# Substitutions in a minibinder against a Streptomyces winged helix-turn-helix protein

The target, a winged helix-turn-helix protein from an unclassified Streptomyces: MQAQMAQRMQDKREVWCLYVCIIPGRVAEWPEHYWPASHRGIPTIGQRGRVLKKLGYRRTLGAEPWDWQETEGRGGRVKLFASTEVIADA

The starting binder, 77 residues long: SNYLFDIEEGVKEINRRLGINLKTSEVTLYSAYKKTLDGILHTAFKVEADDGTKFILYVAENGPDIIVPVVPGWENQ

Structure prediction before any mutation:
Amino acid sequence: MQAQMAQRMQDKREVWCLYVCIIPGRVAEWPEHYWPASHRGIPTIGQRGRVLKKLGYRRTLGAEPWDWQETEGRGGRVKLFASTEVIADA
Amino acid sequence: SNYLFDIEEGVKEINRRLGINLKTSEVTLYSAYKKTLDGILHTAFKVEADDGTKFILYVAENGPDIIVPVVPGWENQ
Repeated sequence: MQAQMAQRMQDKREVWCLYVCIIPGRVAEWPEHYWPASHRGIPTIGQRGRVLKKLGYRRTLGAEPWDWQETEGRGGRVKLFASTEVIADA
Repeated sequence: SNYLFDIEEGVKEINRRLGINLKTSEVTLYSAYKKTLDGILHTAFKVEADDGTKFILYVAENGPDIIVPVVPGWENQ
């Protein structure tokens, strides 16, 4: 299964959100964590790993680095999106 | 690679193309699978809105490529 980290809009501010894609499933019910708007920079690999553990997941053994993608957002802004392979924590 | 498109971007694209106003919180994904269309590998998402409206969103490497709305009785026409 896949976990993702993306920029979301919260109160007119972009914040980082990490969530686990449960398919089949309702998107609103996916396990998720939002960093506060005061969080500076991109959540580090260590910070993401601790959030995954809190959500009940871990990256698969030998997982590749997080897979980054970009899209063009509103006003020509770059929006970033990252993904990784995860498994439920036993 | 196991590409899984950001569903929020997918919902925005559905809204843009079909002139509707779905919220990402109001959708359910039933499956995500790989399919080759016209020689190009896509990830296909089976998506259902809370009101029962169904879509297939086909996403190529460079973004949403094809959106197929699925309505009850369409396959019988």

The site has two parts. The binder's N-terminus and first helix lie against target strands carrying Q4, R8, K79 and F81. Its first strand runs beside the target stretch from I23 to W30, which offers backbone hydrogen bonds, nonpolar side chains and the positive charge of R26.

All structures here are predicted, and every verdict on binding is computed from their interfaces rather than measured. Each design makes substitutions in the best binder so far, the incumbent, and is compared with it.

## N2Y, L29P and A32S

What follows from N2Y, L29P and A32S? Together they are expected to reduce affinity greatly, and the binder cannot be placed reliably. Binder L29 had rested against target I23 and W30 and hydrogen-bonded to the backbone of target G25. Proline lacks an amide hydrogen and suits strands poorly, making it a plausible but unisolated cause.

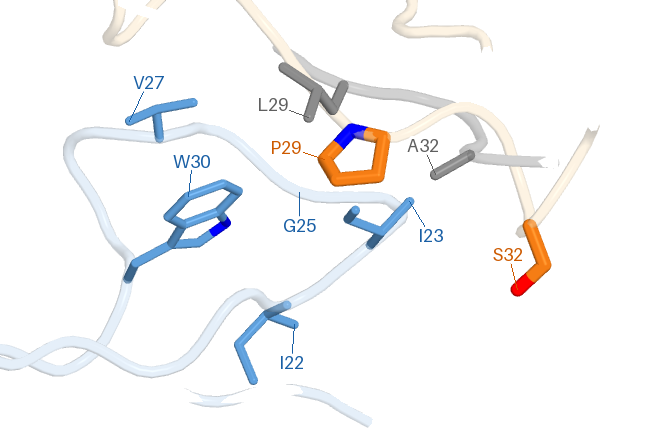
L29P and A32S on the earlier pose, with old side chains gray, new ones orange, and target I22, I23, G25, V27 and W30 blue. In every panel, a dashed line is a polar contact in that particular model; a bond that most other predictions lack is treated as absent in the text.

## E8Q

Does removing a charge with E8Q matter? Affinity is expected to stay about the same, so the incumbent remains. The salt bridge to target R8 fades to a glancing contact and the binder shifts. Its D6 also loses R8, but its N2 reaches target Y19 and F81, perhaps compensating.

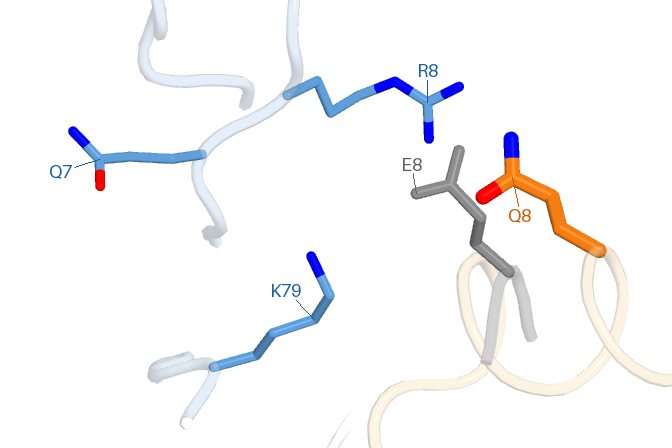
E8Q beside target Q7, R8 and K79.

## P69K

How does P69K, in the binder's fourth strand, fare? It is expected to enhance affinity and is carried forward. Neither proline nor lysine keeps a steady contact with the target, so the contacts do not explain the gain.

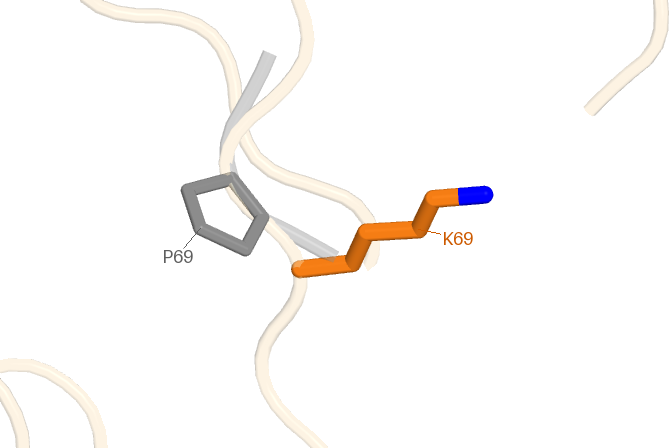
P69K, with no target residue near enough to draw.

## E9P, S25D and L29K

What do E9P, S25D and L29K do together? A large reduction in affinity is expected, and no dependable pose emerges. Binder E9 had formed a salt bridge with target K79, and binder S25 a backbone hydrogen bond with target R26. Proline may disrupt the helix, while lysine brings a charge toward nonpolar target I23 and W30.

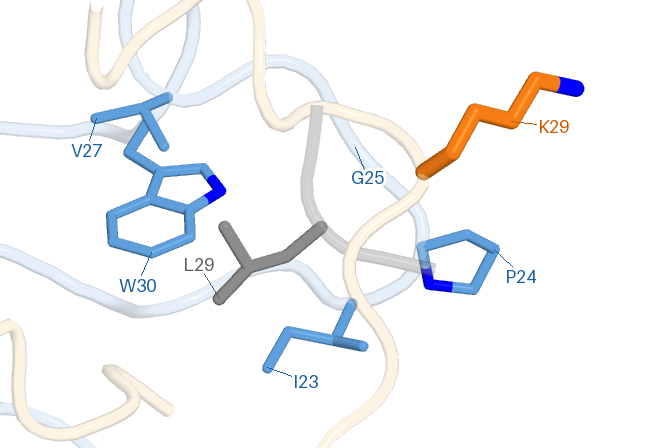
L29K on the earlier pose, near target I23, P24, G25, V27 and W30.

## N2D

Does N2D make a difference? It is expected to leave affinity essentially unchanged and is not kept. In the incumbent, binder N2 hydrogen-bonds to target S83, whereas aspartate only grazes target Q2. That bond appears to contribute little.

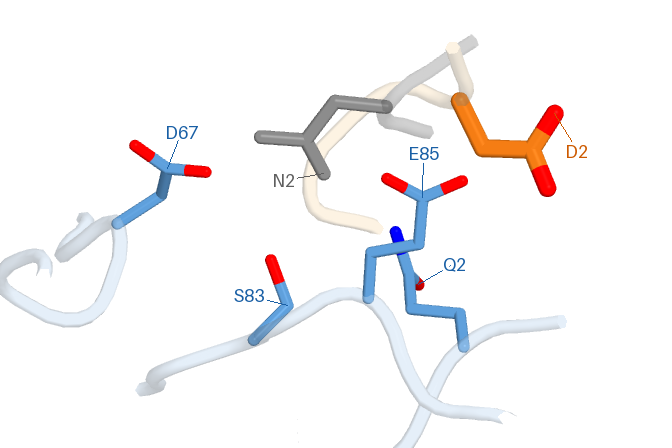
N2D with target Q2, D67, S83 and E85.

## E9Q, V27I and L29Y

How does a design with E9Q, V27I and L29Y compare? These substitutions are expected to reduce affinity sharply. The strand keeps its backbone bonds, and tyrosine lies against target I23, V27 and W30. However, binder Q9 lacks the salt bridge to target K79, and the pose shifts, costing binder D6 its bridge to target R8 and binder I7 its nonpolar contacts. The larger ring may displace the helix.

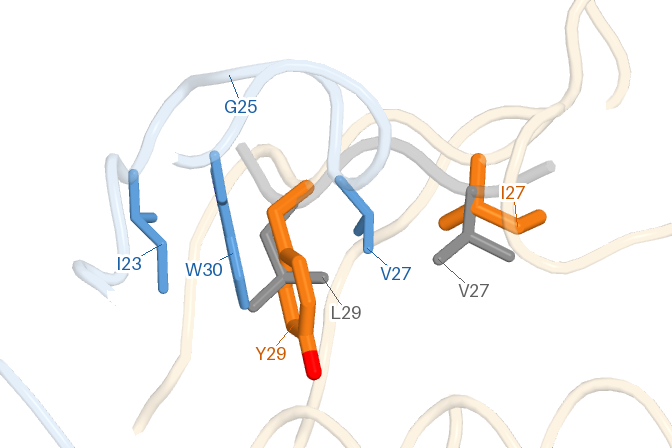
L29Y and V27I against target I23, G25, V27 and W30.

## K12R, L29K and D50F

What comes of K12R, L29K and D50F? Affinity is expected to fall steeply, and the binder's placement becomes uncertain. Arginine retains the positive charge that sat near target K79, and phenylalanine cannot replace binder D50's salt bridge to target R26. L29K recurs, which raises suspicion without isolating it.

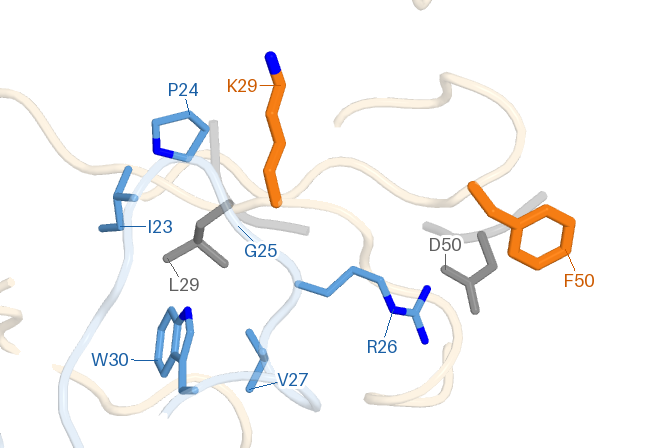
L29K and D50F on the earlier pose, near target I23, P24, G25, R26, V27 and W30.

## N2T

What is the effect of N2T? No appreciable change in affinity is expected, and the incumbent stands. Threonine trades the hydrogen bond to target S83 for one to target D67, apparently an even exchange.

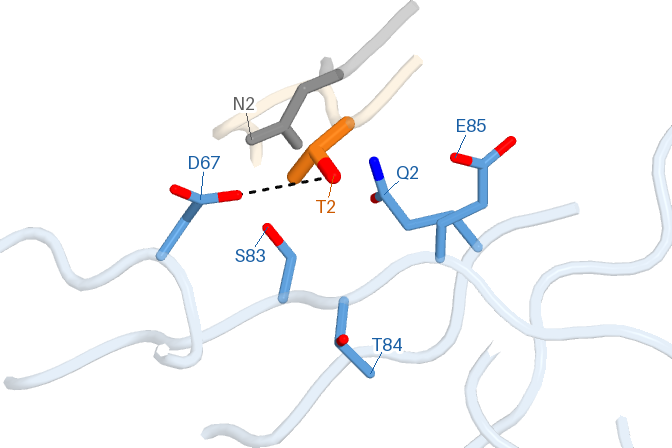
N2T among target Q2, D67, S83, T84 and E85.

## N2D, D6L and T36E

What if N2D comes with D6L and T36E? This combination is expected to enhance affinity and becomes the incumbent. In a shifted pose, binder D2 forms a salt bridge with target R8, hydrogen-bonds to target Y19 and rests on target F81. Binder D6 had held R8 and F81, but its replacement has no lasting contact, nor does position 36 before or after.

Binder S1 and Y3 gain backbone hydrogen bonds, while binder I7 loses its packing. Since N2D alone was neutral, removing D6 may free R8 for the new aspartate, though T36E could also contribute.

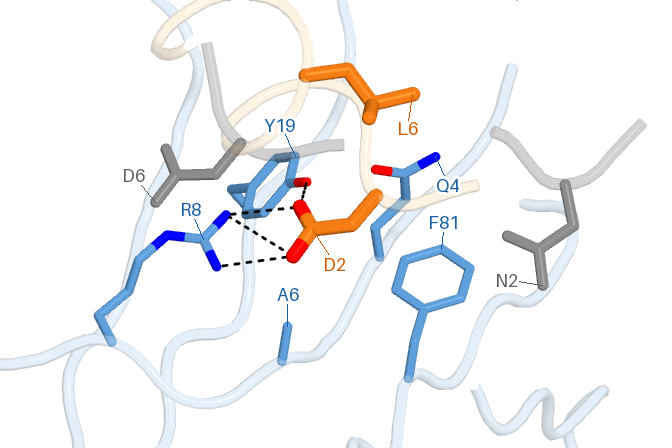
N2D and D6L, with the old binder laid onto the new pose, beside target Q4, A6, R8, Y19 and F81.

## D2Y, V27I and Y33R

Where do D2Y, V27I and Y33R lead? They are expected to enhance affinity, and all three are carried forward. Binder Y2 gives up the salt bridge but spreads over target A6, R8, Y19 and F81, and hydrogen-bonds to the backbone of target Q7. A ring with a hydroxyl tip seems well suited to this partly aromatic surface.

Binder I27 keeps its backbone pairing with target V27 and adds packing there, while position 33 makes no steady contact either way. The credit cannot be divided.

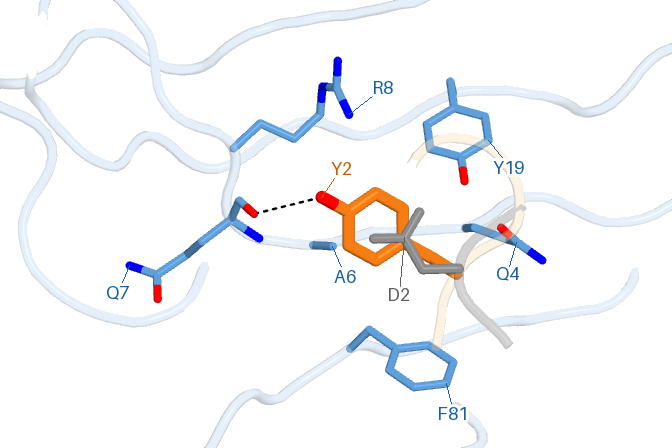
D2Y with target Q4, A6, Q7, R8, Y19 and F81.

## E26G

What does the loop substitution E26G do? It is expected to reduce affinity. Both residues merely brush target R26, so direct contact explains little. Binder Y2 loses its bond to target Q7, and glycine's flexibility may loosen the approach to the first strand.

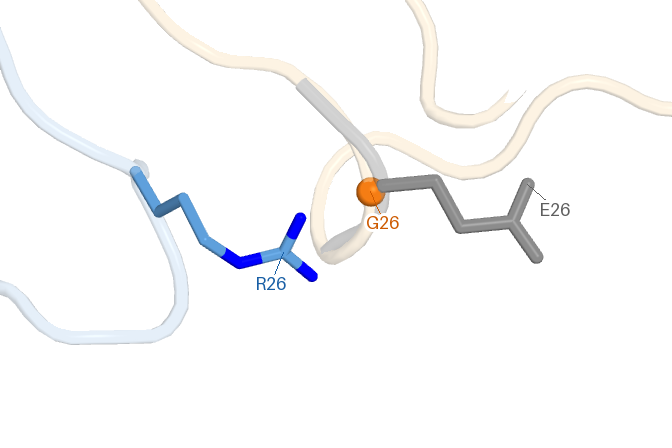
E26G next to target R26.

## F5L, I7F and E8K

How do the helix substitutions F5L, I7F and E8K fare? Expected affinity drops markedly. Binder position 5 stays marginal and F7 gains packing against target V27, but E8K replaces a salt bridge to target R8 with a like charge. Binder Y2 also loses its contacts with target Q7 and R8. Because E8Q was tolerated earlier, repulsion may matter more than the missing bridge.

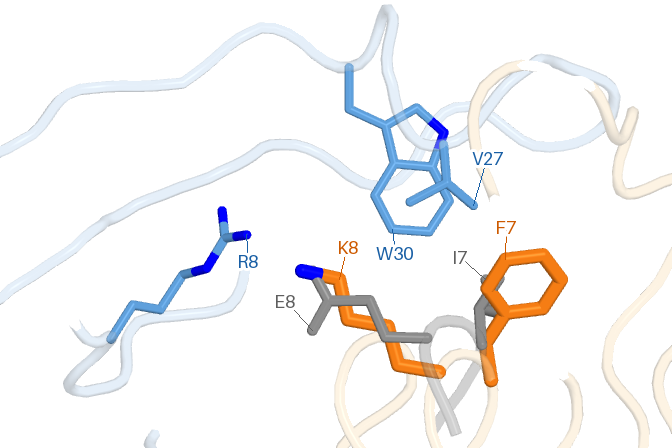
E8K and I7F near target R8, V27 and W30.

## Y2H, T24F and P64H

What results from Y2H, T24F and P64H? The set is expected to reduce affinity. Binder F24 preserves contact with target V27, and binder H64 adds hydrogen bonds to target E72 and G73. Binder H2, however, retains only target A6 and F81 among tyrosine's partners. The smaller ring's losses may outweigh the new bonds.

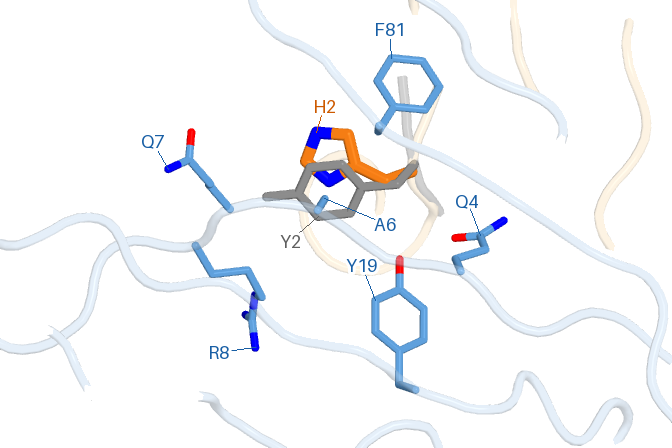
Y2H facing target Q4, A6, Q7, R8, Y19 and F81.

## F5Y, E8D and T28S

What happens with F5Y, E8D and T28S? Though chemically conservative, they are expected to reduce affinity greatly. Binder Y5 gains a hydrogen bond to target K79, and binder D8 still bridges to target R8. Serine, lacking threonine's methyl group, loses the close fit against target G25 and R26, and binder Y2 slips off target R8. These packing losses may be responsible.

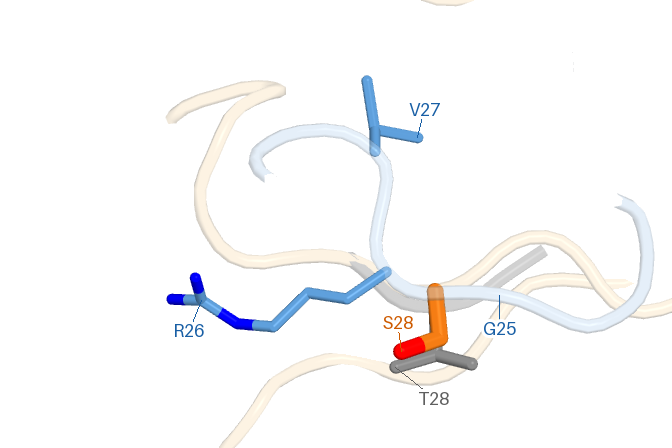
T28S beside target G25, R26 and V27.

## Y2L, E8W and E61H

How do Y2L, E8W and E61H compare with the incumbent? Much lower affinity is expected. Leucine still covers target A6, Y19 and F81 and reaches target Q4, but loses target R8 and Q7. The other substitutions remove binder E8's salt bridge to target R8 and binder E61's to target K79. Losing these charge pairs alongside the tyrosine is a likely explanation.

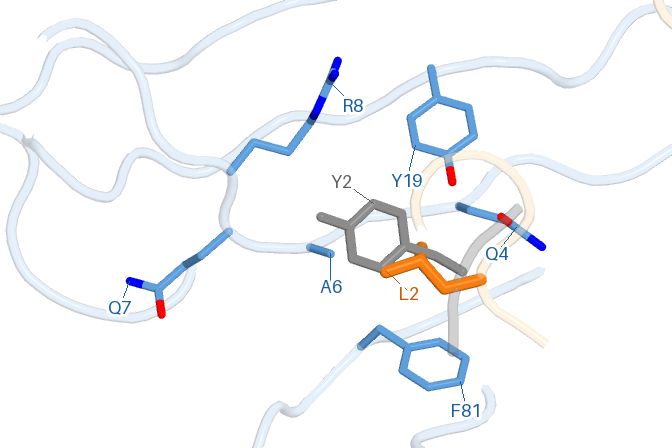
Y2L among target Q4, A6, Q7, R8, Y19 and F81.

## L29K

What does L29K do alone? It is expected to reduce affinity severely, leaving no trustworthy pose. Leucine had nestled against target I23 and W30, where a charged amine would probably lose water without finding a partner. This substitution could therefore account for the earlier losses in designs containing it, although their other substitutions are not cleared.

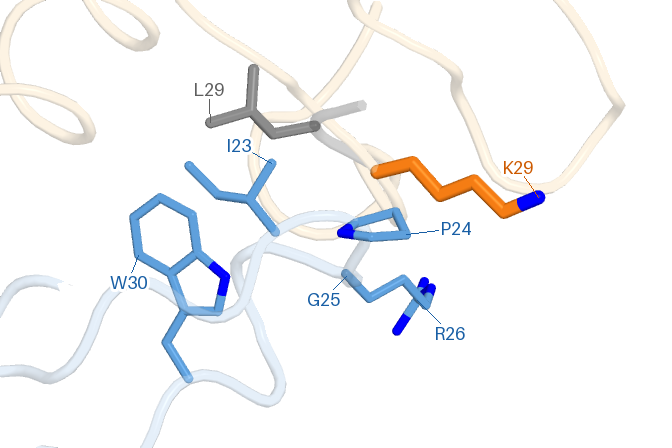
L29K on the earlier pose, with target I23, P24, G25, R26 and W30.

## L4Q, D50L and E61L

What is the outcome of L4Q, D50L and E61L? They are expected to reduce affinity by a wide margin. Binder Q4 keeps leucine's backbone bond to target Y19 and hydrogen-bonds to target R8, but binder Y2 loses target A6, Q7 and R8. The new leucines also abolish the salt bridges to target R26 and K79. Any of these losses could contribute.

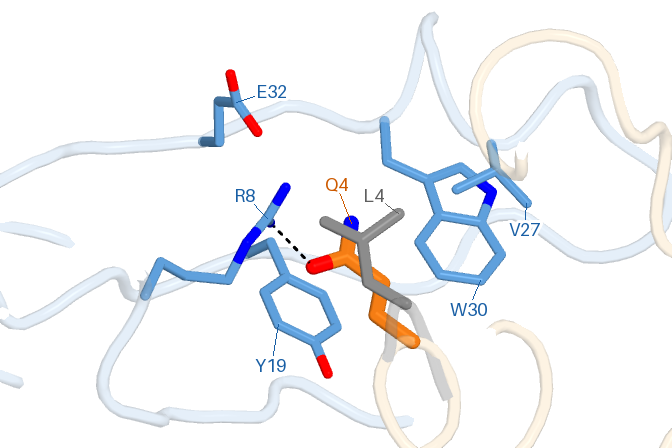
L4Q near target R8, Y19, V27, W30 and E32.

## Y3R, E8P and S31T

What do Y3R, E8P and S31T bring? The expected result is a large loss of affinity. Binder position 3 leaves target Q4 and Y19 for target Q69, and in the shifted pose binder Y2 moves to target Q2 and I23. Proline removes the salt bridge to target R8 and may distort the helix. Binder position 31 only skims target I23 in both designs.

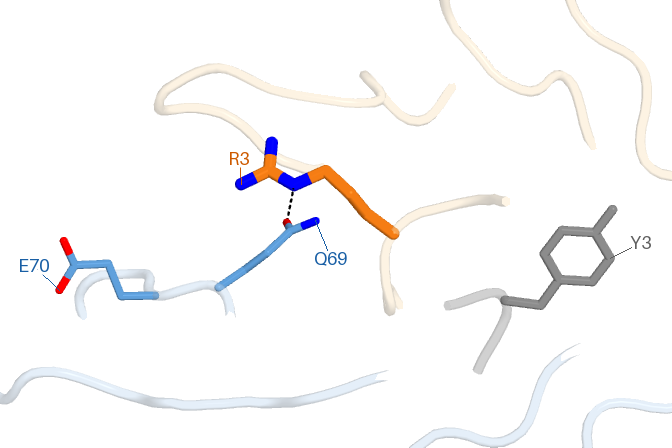
Y3R, with the old binder laid onto the new pose, beside target Q69 and E70.

## What this target wants from a binder

The best design overall carries N2Y, D6L, V27I, Y33R, T36E and P69K: SYYLFLIEEGVKEINRRLGINLKTSEITLYSARKKELDGILHTAFKVEADDGTKFILYVAENGPDIIVKVVPGWENQ

Its interface is confidently predicted, and its affinity is expected to be far higher than the starting binder's.

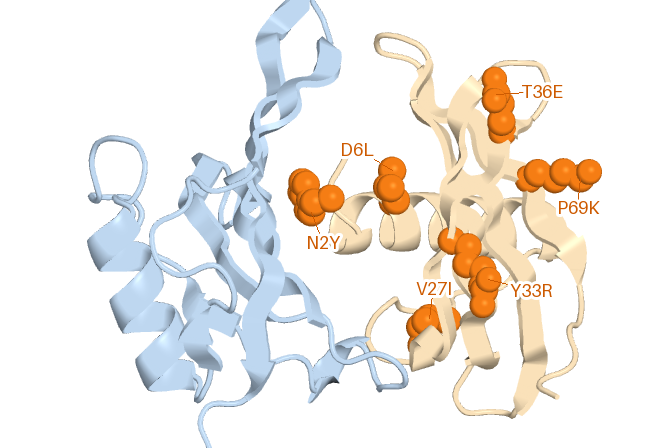
The final complex, with the target pale blue, the binder pale orange and side chains that differ from the start as orange spheres.

The predictions favor a binder strand paired with the backbone of target G25 and V27. The clearest preference is for leucine at binder position 29, against target I23 and W30. Beside it, the favored design has branched side chains: I27 on target V27, and T28 on target G25 and R26.

At the N-terminus, the predictions favor tyrosine at position 2, covering target A6, R8, Y19 and F81, while binder Y3 and L4 make backbone hydrogen bonds to the target's strands. Acidic binder residues E8, D50 and E61 meet target R8, R26 and K79 respectively. Most of these preferences are inferred from combined substitutions, and neutralizing E8 was tolerated in the starting design.

The predictions argue against lysine at position 29 and glycine at position 26. Less directly, they disfavor proline in the contacting helix or strand, tyrosine at position 29, a positive charge facing target R8, and smaller side chains at positions 2 and 28. They also favor lysine over proline at position 69, so positions away from the interface deserve attention too.